Interviewer: The target is a DUF3343 domain-containing protein from Bacilli bacterium: MHSESLKLLITFPTISDAIALEKYCHLHNIPGRLIPTPRKYSSGCGHAWCTELDYREDIIQLMDKYQIDYDGIYEYI

The starting antibody Fv, numbered sequentially along each chain, is: VH: QVQLQQPGTELVNPGASLKMSCKTSGYKVELAYTHWVKQTPGQGLEWIGAILAWNDRVSYSQKFKGKATLTTDTSSSTAYMQLSSLTSEDSAVYYCARIFPTQNSYWGQGTSVTVSS VL: QIVLTQSPSSLAVSVGEKVTLSCKSSQSLVDDDGKLADLAWYQQKSGRSPKLLLHWAFRRASGVPDRFTGSGSGTDFTLTISSVKAEDLAVYYCQQSRVLPTTFGGGTKLEIK

Folding the sequences together gives this model.
Amino acid sequence: MHSESLKLLITFPTISDAIALEKYCHLHNIPGRLIPTPRKYSSGCGHAWCTELDYREDIIQLMDKYQIDYDGIYEYI
Amino acid sequence: QVQLQQPGTELVNPGASLKMSCKTSGYKVELAYTHWVKQTPGQGLEWIGAILAWNDRVSYSQKFKGKATLTTDTSSSTAYMQLSSLTSEDSAVYYCARIFPTQNSYWGQGTSVTVSS
Amino acid sequence: QIVLTQSPSSLAVSVGEKVTLSCKSSQSLVDDDGKLADLAWYQQKSGRSPKLLLHWAFRRASGVPDRFTGSGSGTDFTLTISSVKAEDLAVYYCQQSRVLPTTFGGGTKLEIK
Repeated sequence: MHSESLKLLITFPTISDAIALEKYCHLHNIPGRLIPTPRKYSSGCGHAWCTELDYREDIIQLMDKYQIDYDGIYEYI
Repeated sequence: QVQLQQPGTELVNPGASLKMSCKTSGYKVELAYTHWVKQTPGQGLEWIGAILAWNDRVSYSQKFKGKATLTTDTSSSTAYMQLSSLTSEDSAVYYCARIFPTQNSYWGQGTSVTVSS
Repeated sequence: QIVLTQSPSSLAVSVGEKVTLSCKSSQSLVDDDGKLADLAWYQQKSGRSPKLLLHWAFRRASGVPDRFTGSGSGTDFTLTISSVKAEDLAVYYCQQSRVLPTTFGGGTKLEIK
């Protein structure tokens, strides 16, 4: 039995930021998908990046490397 | 804890195919890239390809297209690489790995493949 | 594809000596802003799988000692070990992740006298 399957969720001010993070994540071996932003997470764009929790540090460093703006980083079920 | 387990050795005949396993634990194999790397004795490392079942993504180095086939079996938590039409040039150590770009990555211990003459 | 050329192919040093290992790329590995190169350094001890030492040319992975430092830009990169220890006996590989297929250098074998 899996424990609760928490994901890492990143929200963005613009769709361009979301698309950029998706691109660079896959280039740098970070799995994930863009999903419609869940209603409880207000955001500037309607899509959020969803990945596994283990990649939190990698995501933070990647957004710094490519200067990607984000609104928030959450644990999401 | 994250682990990738590979069989230690495989002895195979020329012309045969070999499907080698990479049994994973501590994560969902379908939700991570599984990378495959060849290491030839006295040579460096060569990237073969990677598979991510979550997004139906499979990519191969051009050199290994037609030679290697990557698959994932979610029910057994196992990634596979099949090598076809084996020759002595395929004798090598083959690693599977879960790569983190800024953290320590997790590697299998490698499968040593010997193609008999 | 991008070719990485490492030099020397091997060297032997005494404990406590400083070593510098070279990795040269056939193409630039930096972003358009020229800030962080897509180059990693790996250490592989005999009979073991590779271990990440540095990513993006100079950032140490967790648990990697301060004696390992990286430098360089564009196409020329170095790994420096400021004071070699016996446990540093290994082959060192550079790897680029800017262009698929990702490629490795041929390695530098470091031996301890």

Designer: All structures and outcomes here are computed, so each verdict reflects a model's interface score rather than an experiment.

Interviewer: What do heavy-chain R57T and F100V do? Arg57 lies against the target's His26, and Phe100 against its Asp54 and Tyr55.

Designer: The candidate is far inferior by the score, with no reliable pose. Both side chains shrink, plausibly giving up packing. The parent sequence changes only when a candidate beats it.

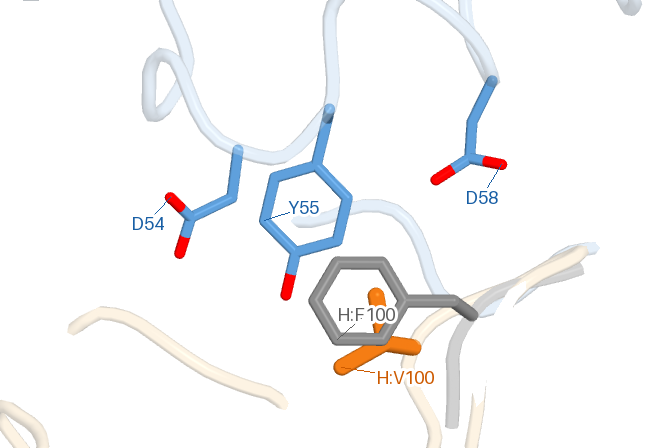
Heavy-chain F100V near target Asp54, Tyr55 and Asp58, with the old side chain gray, the new orange and the target blue. Only one of the repeated predictions is pictured each time, with dashes for its possible hydrogen bonds; only those that persist from model to model count as bonds in the text.

Interviewer: And heavy-chain Y33L with F100H? Tyr33 hydrogen-bonds to the target's His26 and covers its Asn29, Ile30 and Pro31; Phe100 meets target Tyr55.

Designer: It is predicted to bind much worse, and its placement is uncertain. Leucine lacks tyrosine's hydroxyl and histidine is more polar than phenylalanine; either could matter.

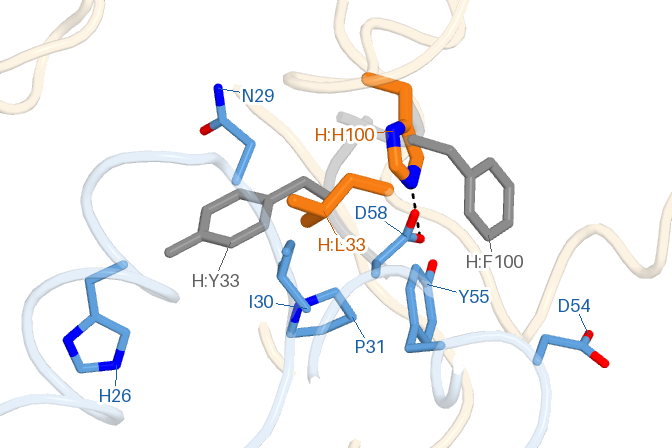
Heavy-chain Y33L and F100H near target His26, Pro31 and Tyr55.

Interviewer: Take heavy-chain P101D with light-chain S97I. Pro101 nestles against target His28, Ile30 and Asp58, while Ser97 grazes target Leu27 and His28.

Designer: Binding is much less likely, by the model, which cannot place the antibody confidently. An aspartate beside the target's Asp58 may be repelled.

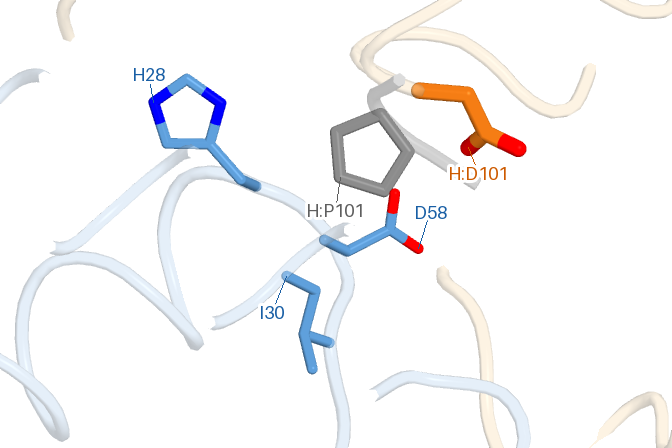
Heavy-chain P101D near target His28, Ile30 and Asp58.

Interviewer: What about heavy-chain Y33K and N55Y? Tyr33 covers the target's Asn29 to Pro31, and Asn55 hydrogen-bonds to the backbone of target Gly32.

Designer: This is far inferior by the score, without a dependable pose. Flexible, charged lysine probably substitutes poorly for a flat ring, and tyrosine may crowd position 55.

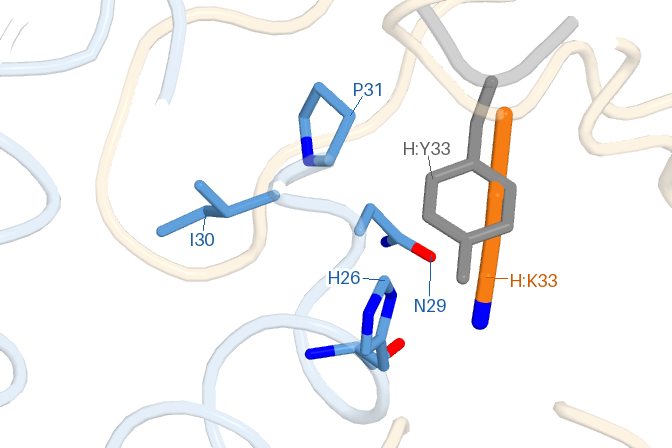
Heavy-chain Y33K, overlaid on the parent's pose, near target His26 and Asn29 to Pro31.

Interviewer: Now heavy-chain A32S and light-chain L36I. Ala32 skims target Pro31 and Tyr55; Leu36 packs against target Lys65 and bonds to it through the backbone.

Designer: The score is about level, so neither is kept. Ser32 stays peripheral, and Ile36 retains the packing without the hydrogen bond, suggesting that bond is dispensable.

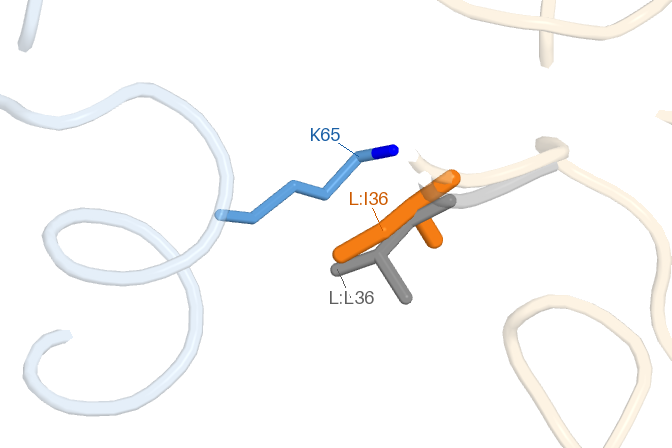
Light-chain L36I beside target Lys65.

Interviewer: How do heavy-chain N55H and F100M fare? The old residues contact the target's Gly32 backbone and its Asp54 and Tyr55, respectively.

Designer: They are predicted to bind much worse. Both replacements keep those contacts, while heavy-chain Tyr33 loses target Ile30 and heavy-chain Trp54 loses target Thr51. Such small shifts hardly explain the drop.

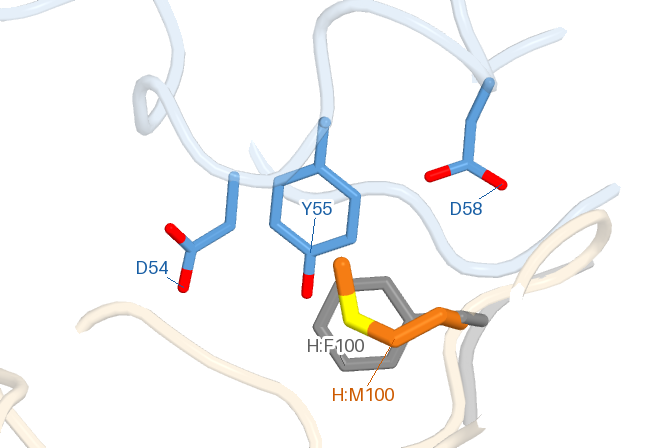
Heavy-chain F100M near target Asp54, Tyr55 and Asp58.

Interviewer: Consider heavy-chain W54E with light-chain H55Q. Trp54 spans target Pro31, Gly32, Arg33 and Thr51, with a backbone hydrogen bond to Arg33. Framework His55 brushes target Gln61.

Designer: The candidate is inferior by the score. Glu54 forms a salt bridge with Arg33, Gln55 makes no lasting contact, and light-chain Arg59 loses its bridge to target Asp64. Charge pairing apparently cannot replace the broad ring.

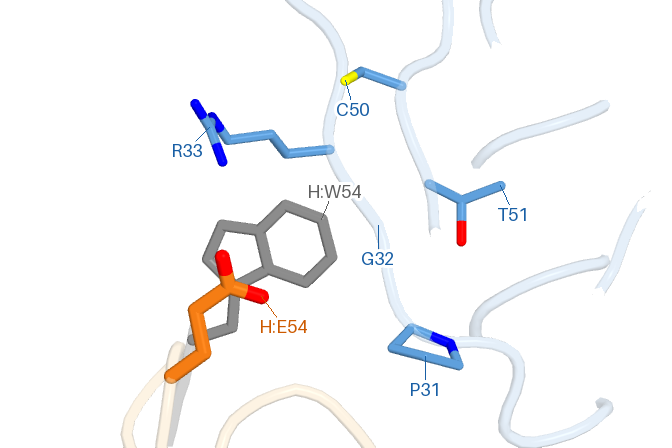
Heavy-chain W54E near target Pro31, Gly32, Arg33 and Thr51.

Interviewer: What of heavy-chain L52F and P101W? Leu52 rests on target Pro31, and Pro101 on target His28, Ile30 and Asp58.

Designer: It is less likely to bind, by the model. Phe52 adds target Gly32; Trp101 trades Ile30 for target Leu62 and gains a backbone hydrogen bond to Asp58. But heavy-chain Trp54 slips off target Pro31 and Thr51, so the extra bulk may displace neighbors.

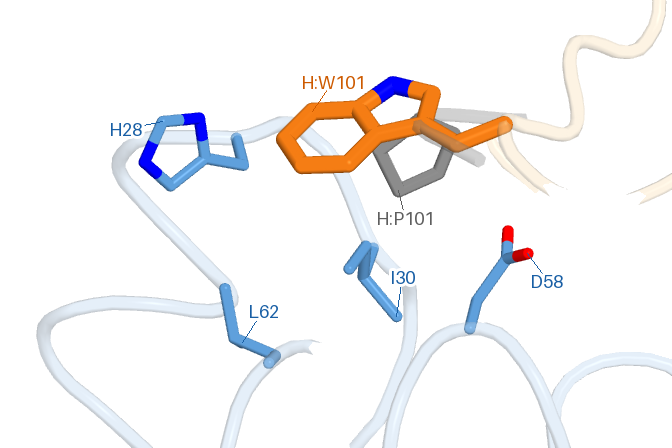
Heavy-chain P101W near target His28, Ile30, Asp58 and Leu62.

Interviewer: And heavy-chain L52V with P101V, starting from those same contacts?

Designer: This is predicted to bind better and becomes the parent sequence. Val52 only grazes target Pro31. Val101 keeps proline's partners and adds a backbone hydrogen bond to target Asp58. Unlike proline, valine has an amide hydrogen to donate, and it avoids tryptophan's bulk. That is a plausible reason, though the mutations come together.

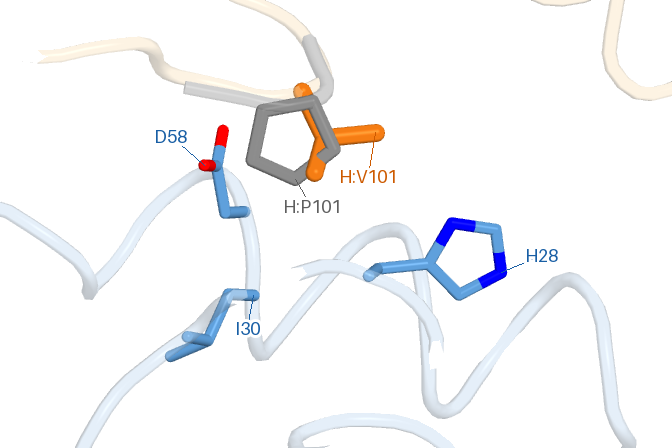
Heavy-chain P101V near target His28, Ile30 and Asp58.

Interviewer: Next come heavy-chain H35V and the reversion V52L. His35 touches target Asn29, and Val52 scarcely reaches target Pro31.

Designer: The candidate is superior by the score, so both join Val101 in the parent sequence. Val35 still meets Asn29, Leu52 regains its packing on Pro31, and heavy-chain Tyr33 now packs against and hydrogen-bonds to target His26. Leucine's reach, or room freed at 35, may seat this region better.

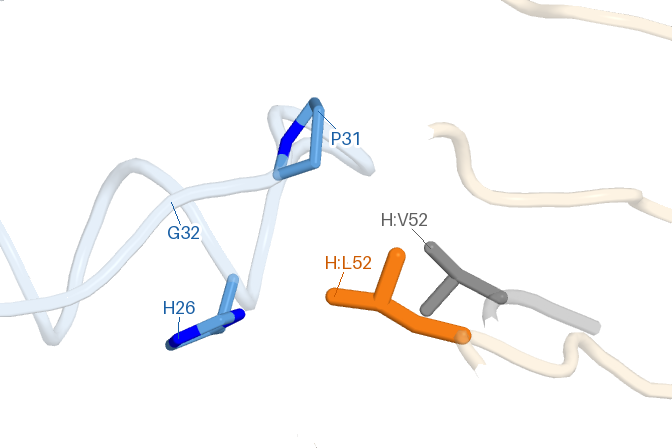
Heavy-chain V52L near target His26, Pro31 and Gly32.

Interviewer: What happens with heavy-chain R98A and light-chain R98P? The heavy-chain arginine salt-bridges target Asp54 and hydrogen-bonds to target Tyr55; the light-chain one brushes target Leu27.

Designer: Binding is much less likely, by the model, and no trustworthy pose emerges. Alanine can make neither polar interaction, and proline might distort the light-chain loop.

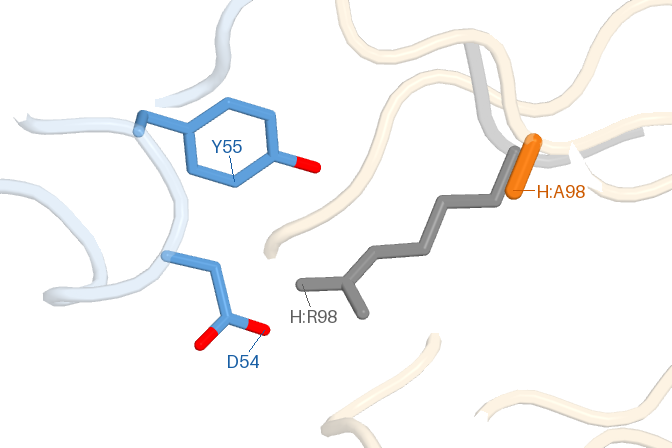
Heavy-chain R98A, overlaid on the parent's pose, near target Asp54 and Tyr55.

Interviewer: How about heavy-chain W54T and F100V? Trp54 covers target Pro31 to Arg33 and Thr51; Phe100 lies on target Asp54, Tyr55 and Asp58.

Designer: They are predicted to bind worse. Thr54 retains just the backbone bond to Arg33, Val100 just Tyr55, and heavy-chain Arg98 loses its salt bridge. New hydrogen bonds nearby seem not to repay the lost packing.

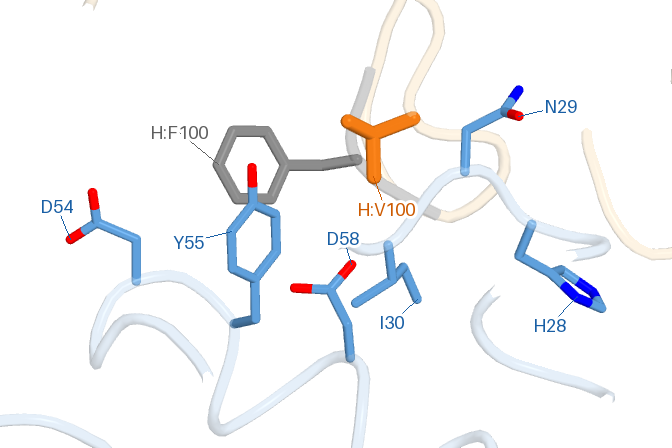
Heavy-chain F100V near target Asp54, Tyr55 and Asp58.

Interviewer: And heavy-chain T102S with Q103G? Thr102 hydrogen-bonds to target Asp58 and touches target Gln61, while Gln103 bonds to the backbone of target Asp54.

Designer: The score is essentially unchanged, and the parent sequence stays. Ser102 preserves threonine's contacts; Gly103 merely skims Asp58. The hydroxyl at 102 likely suffices, and glutamine looks optional.

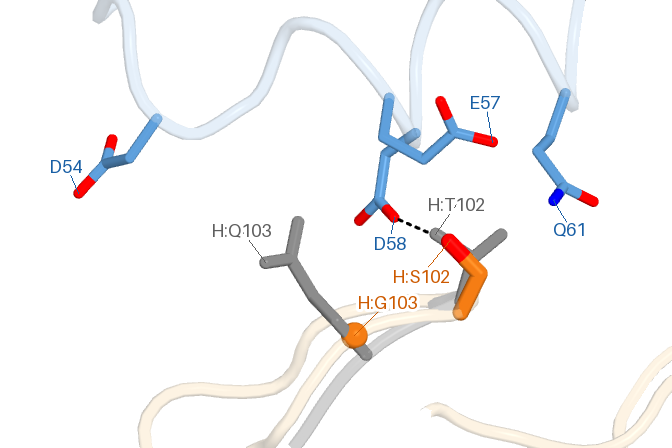
Heavy-chain T102S and Q103G near target Asp54, Asp58 and Gln61.

Interviewer: Consider heavy-chain R98M with light-chain K35H. Arg98 holds target Asp54 and Tyr55, and Lys35 grazes target Gln67.

Designer: This is inferior by the score. Met98 packs against Tyr55 but makes neither polar interaction, while His35 gains a hydrogen bond to Gln67. As with alanine, the missing positive charge is a likely cost.

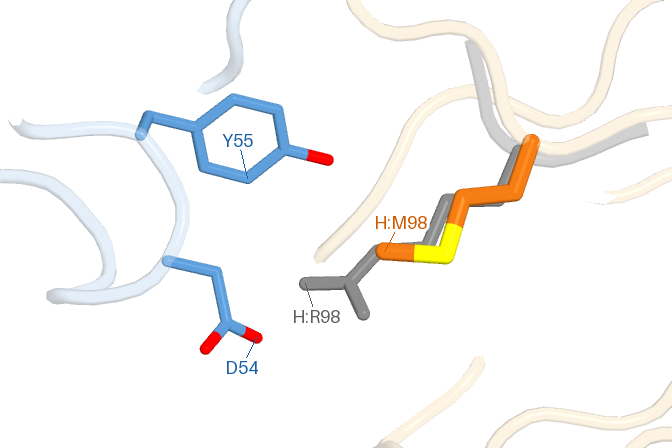
Heavy-chain R98M near target Asp54 and Tyr55.

Interviewer: What do heavy-chain V35H and W54F give? Val35 meets target Asn29, and Trp54 stretches across target Pro31 to Arg33 and Thr51.

Designer: The candidate is predicted to bind much worse. His35 keeps Asn29, but Phe54 touches only Arg33. Heavy-chain Tyr33 releases target His26, and heavy-chain Asn55 releases target Gly32. A smaller ring may be insufficient, though restoring histidine could also contribute.

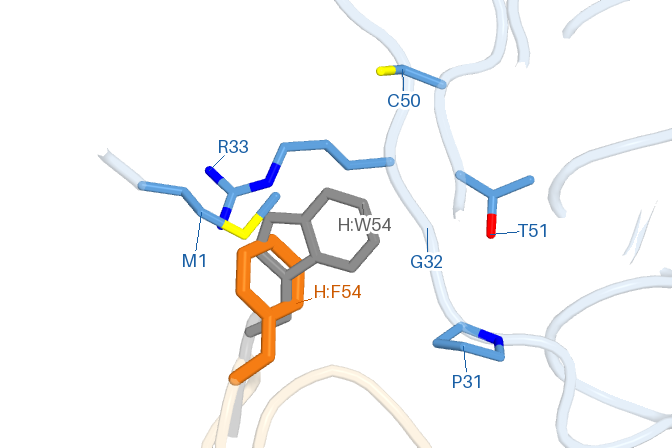
Heavy-chain W54F near target Pro31, Gly32, Arg33 and Thr51.

Interviewer: And heavy-chain A50N with I99Y? Both old residues lightly touch target Asn29, and Ile99 also brushes target Tyr55.

Designer: It is much less likely to bind, by the model. Neither replacement contacts the target consistently, and heavy-chain Val101 loses its hold on target Asp58. Larger side chains here may push the loop out of position.

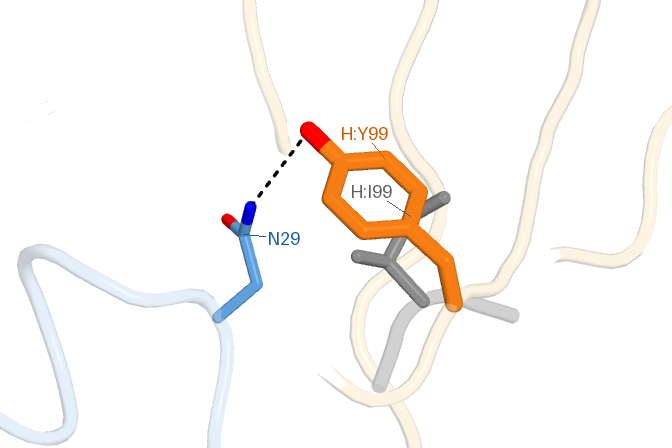
Heavy-chain I99Y near target Asn29.

Interviewer: What about heavy-chain L52K and light-chain D33E? Leu52 sits on target Pro31, and Asp33 skims target Gln67.

Designer: That is far inferior by the score, with no credible pose. Placing a charge against nonpolar Pro31 seems a likelier cause than lengthening a peripheral acid.

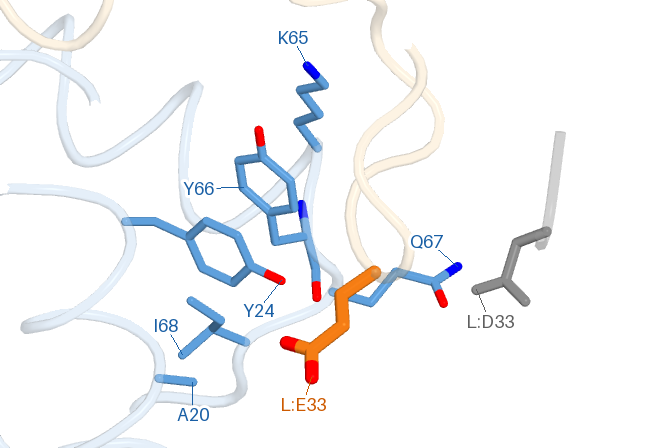
Light-chain D33E, overlaid on the parent's pose, near target Lys65, Tyr66 and Gln67.

Interviewer: Which design comes out best overall?

Designer: The one carrying heavy-chain H35V and P101V, with Leu52 restored. It is predicted to bind better than the start, with a confidently modelled interface: VH: QVQLQQPGTELVNPGASLKMSCKTSGYKVELAYTVWVKQTPGQGLEWIGAILAWNDRVSYSQKFKGKATLTTDTSSSTAYMQLSSLTSEDSAVYYCARIFVTQNSYWGQGTSVTVSS VL: QIVLTQSPSSLAVSVGEKVTLSCKSSQSLVDDDGKLADLAWYQQKSGRSPKLLLHWAFRRASGVPDRFTGSGSGTDFTLTISSVKAEDLAVYYCQQSRVLPTTFGGGTKLEIK

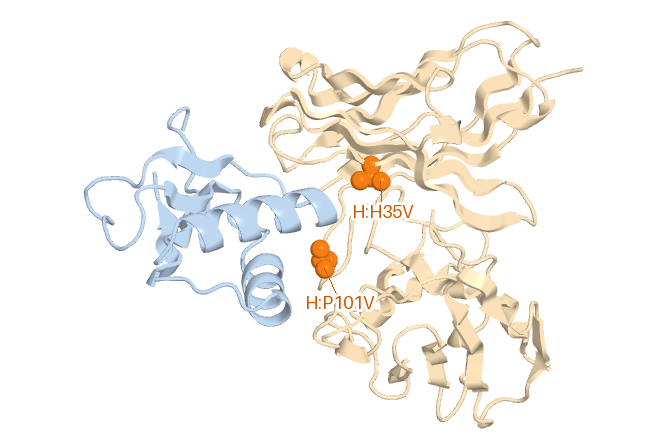
The final complex, target pale blue and antibody pale orange, with changed side chains as orange spheres.

Interviewer: What does this target want from a binder?

Designer: The predictions favor broad, mostly nonpolar cover of its His26 and Asn29 to Arg33 stretch, from heavy-chain Tyr33, Leu52 and Trp54, with compact Val35 alongside. Around target Asp54, Tyr55 and Asp58, they favor heavy-chain arginine at 98, phenylalanine at 100, a modest hydrophobic residue with a free backbone amide at 101, and a small hydroxyl side chain at 102. Light-chain Asp38, Trp56 and Arg59 supply complementary charge and packing from target Gln61 to Tyr66, though no candidate varies them.

Because mutations come in pairs, individual preferences remain inferences. On the heavy chain, the predictions argue against replacing the rings at 33, 54 and 100, neutralizing 98, putting charge at 52 or 101, and adding bulk at 50, 99 or 101.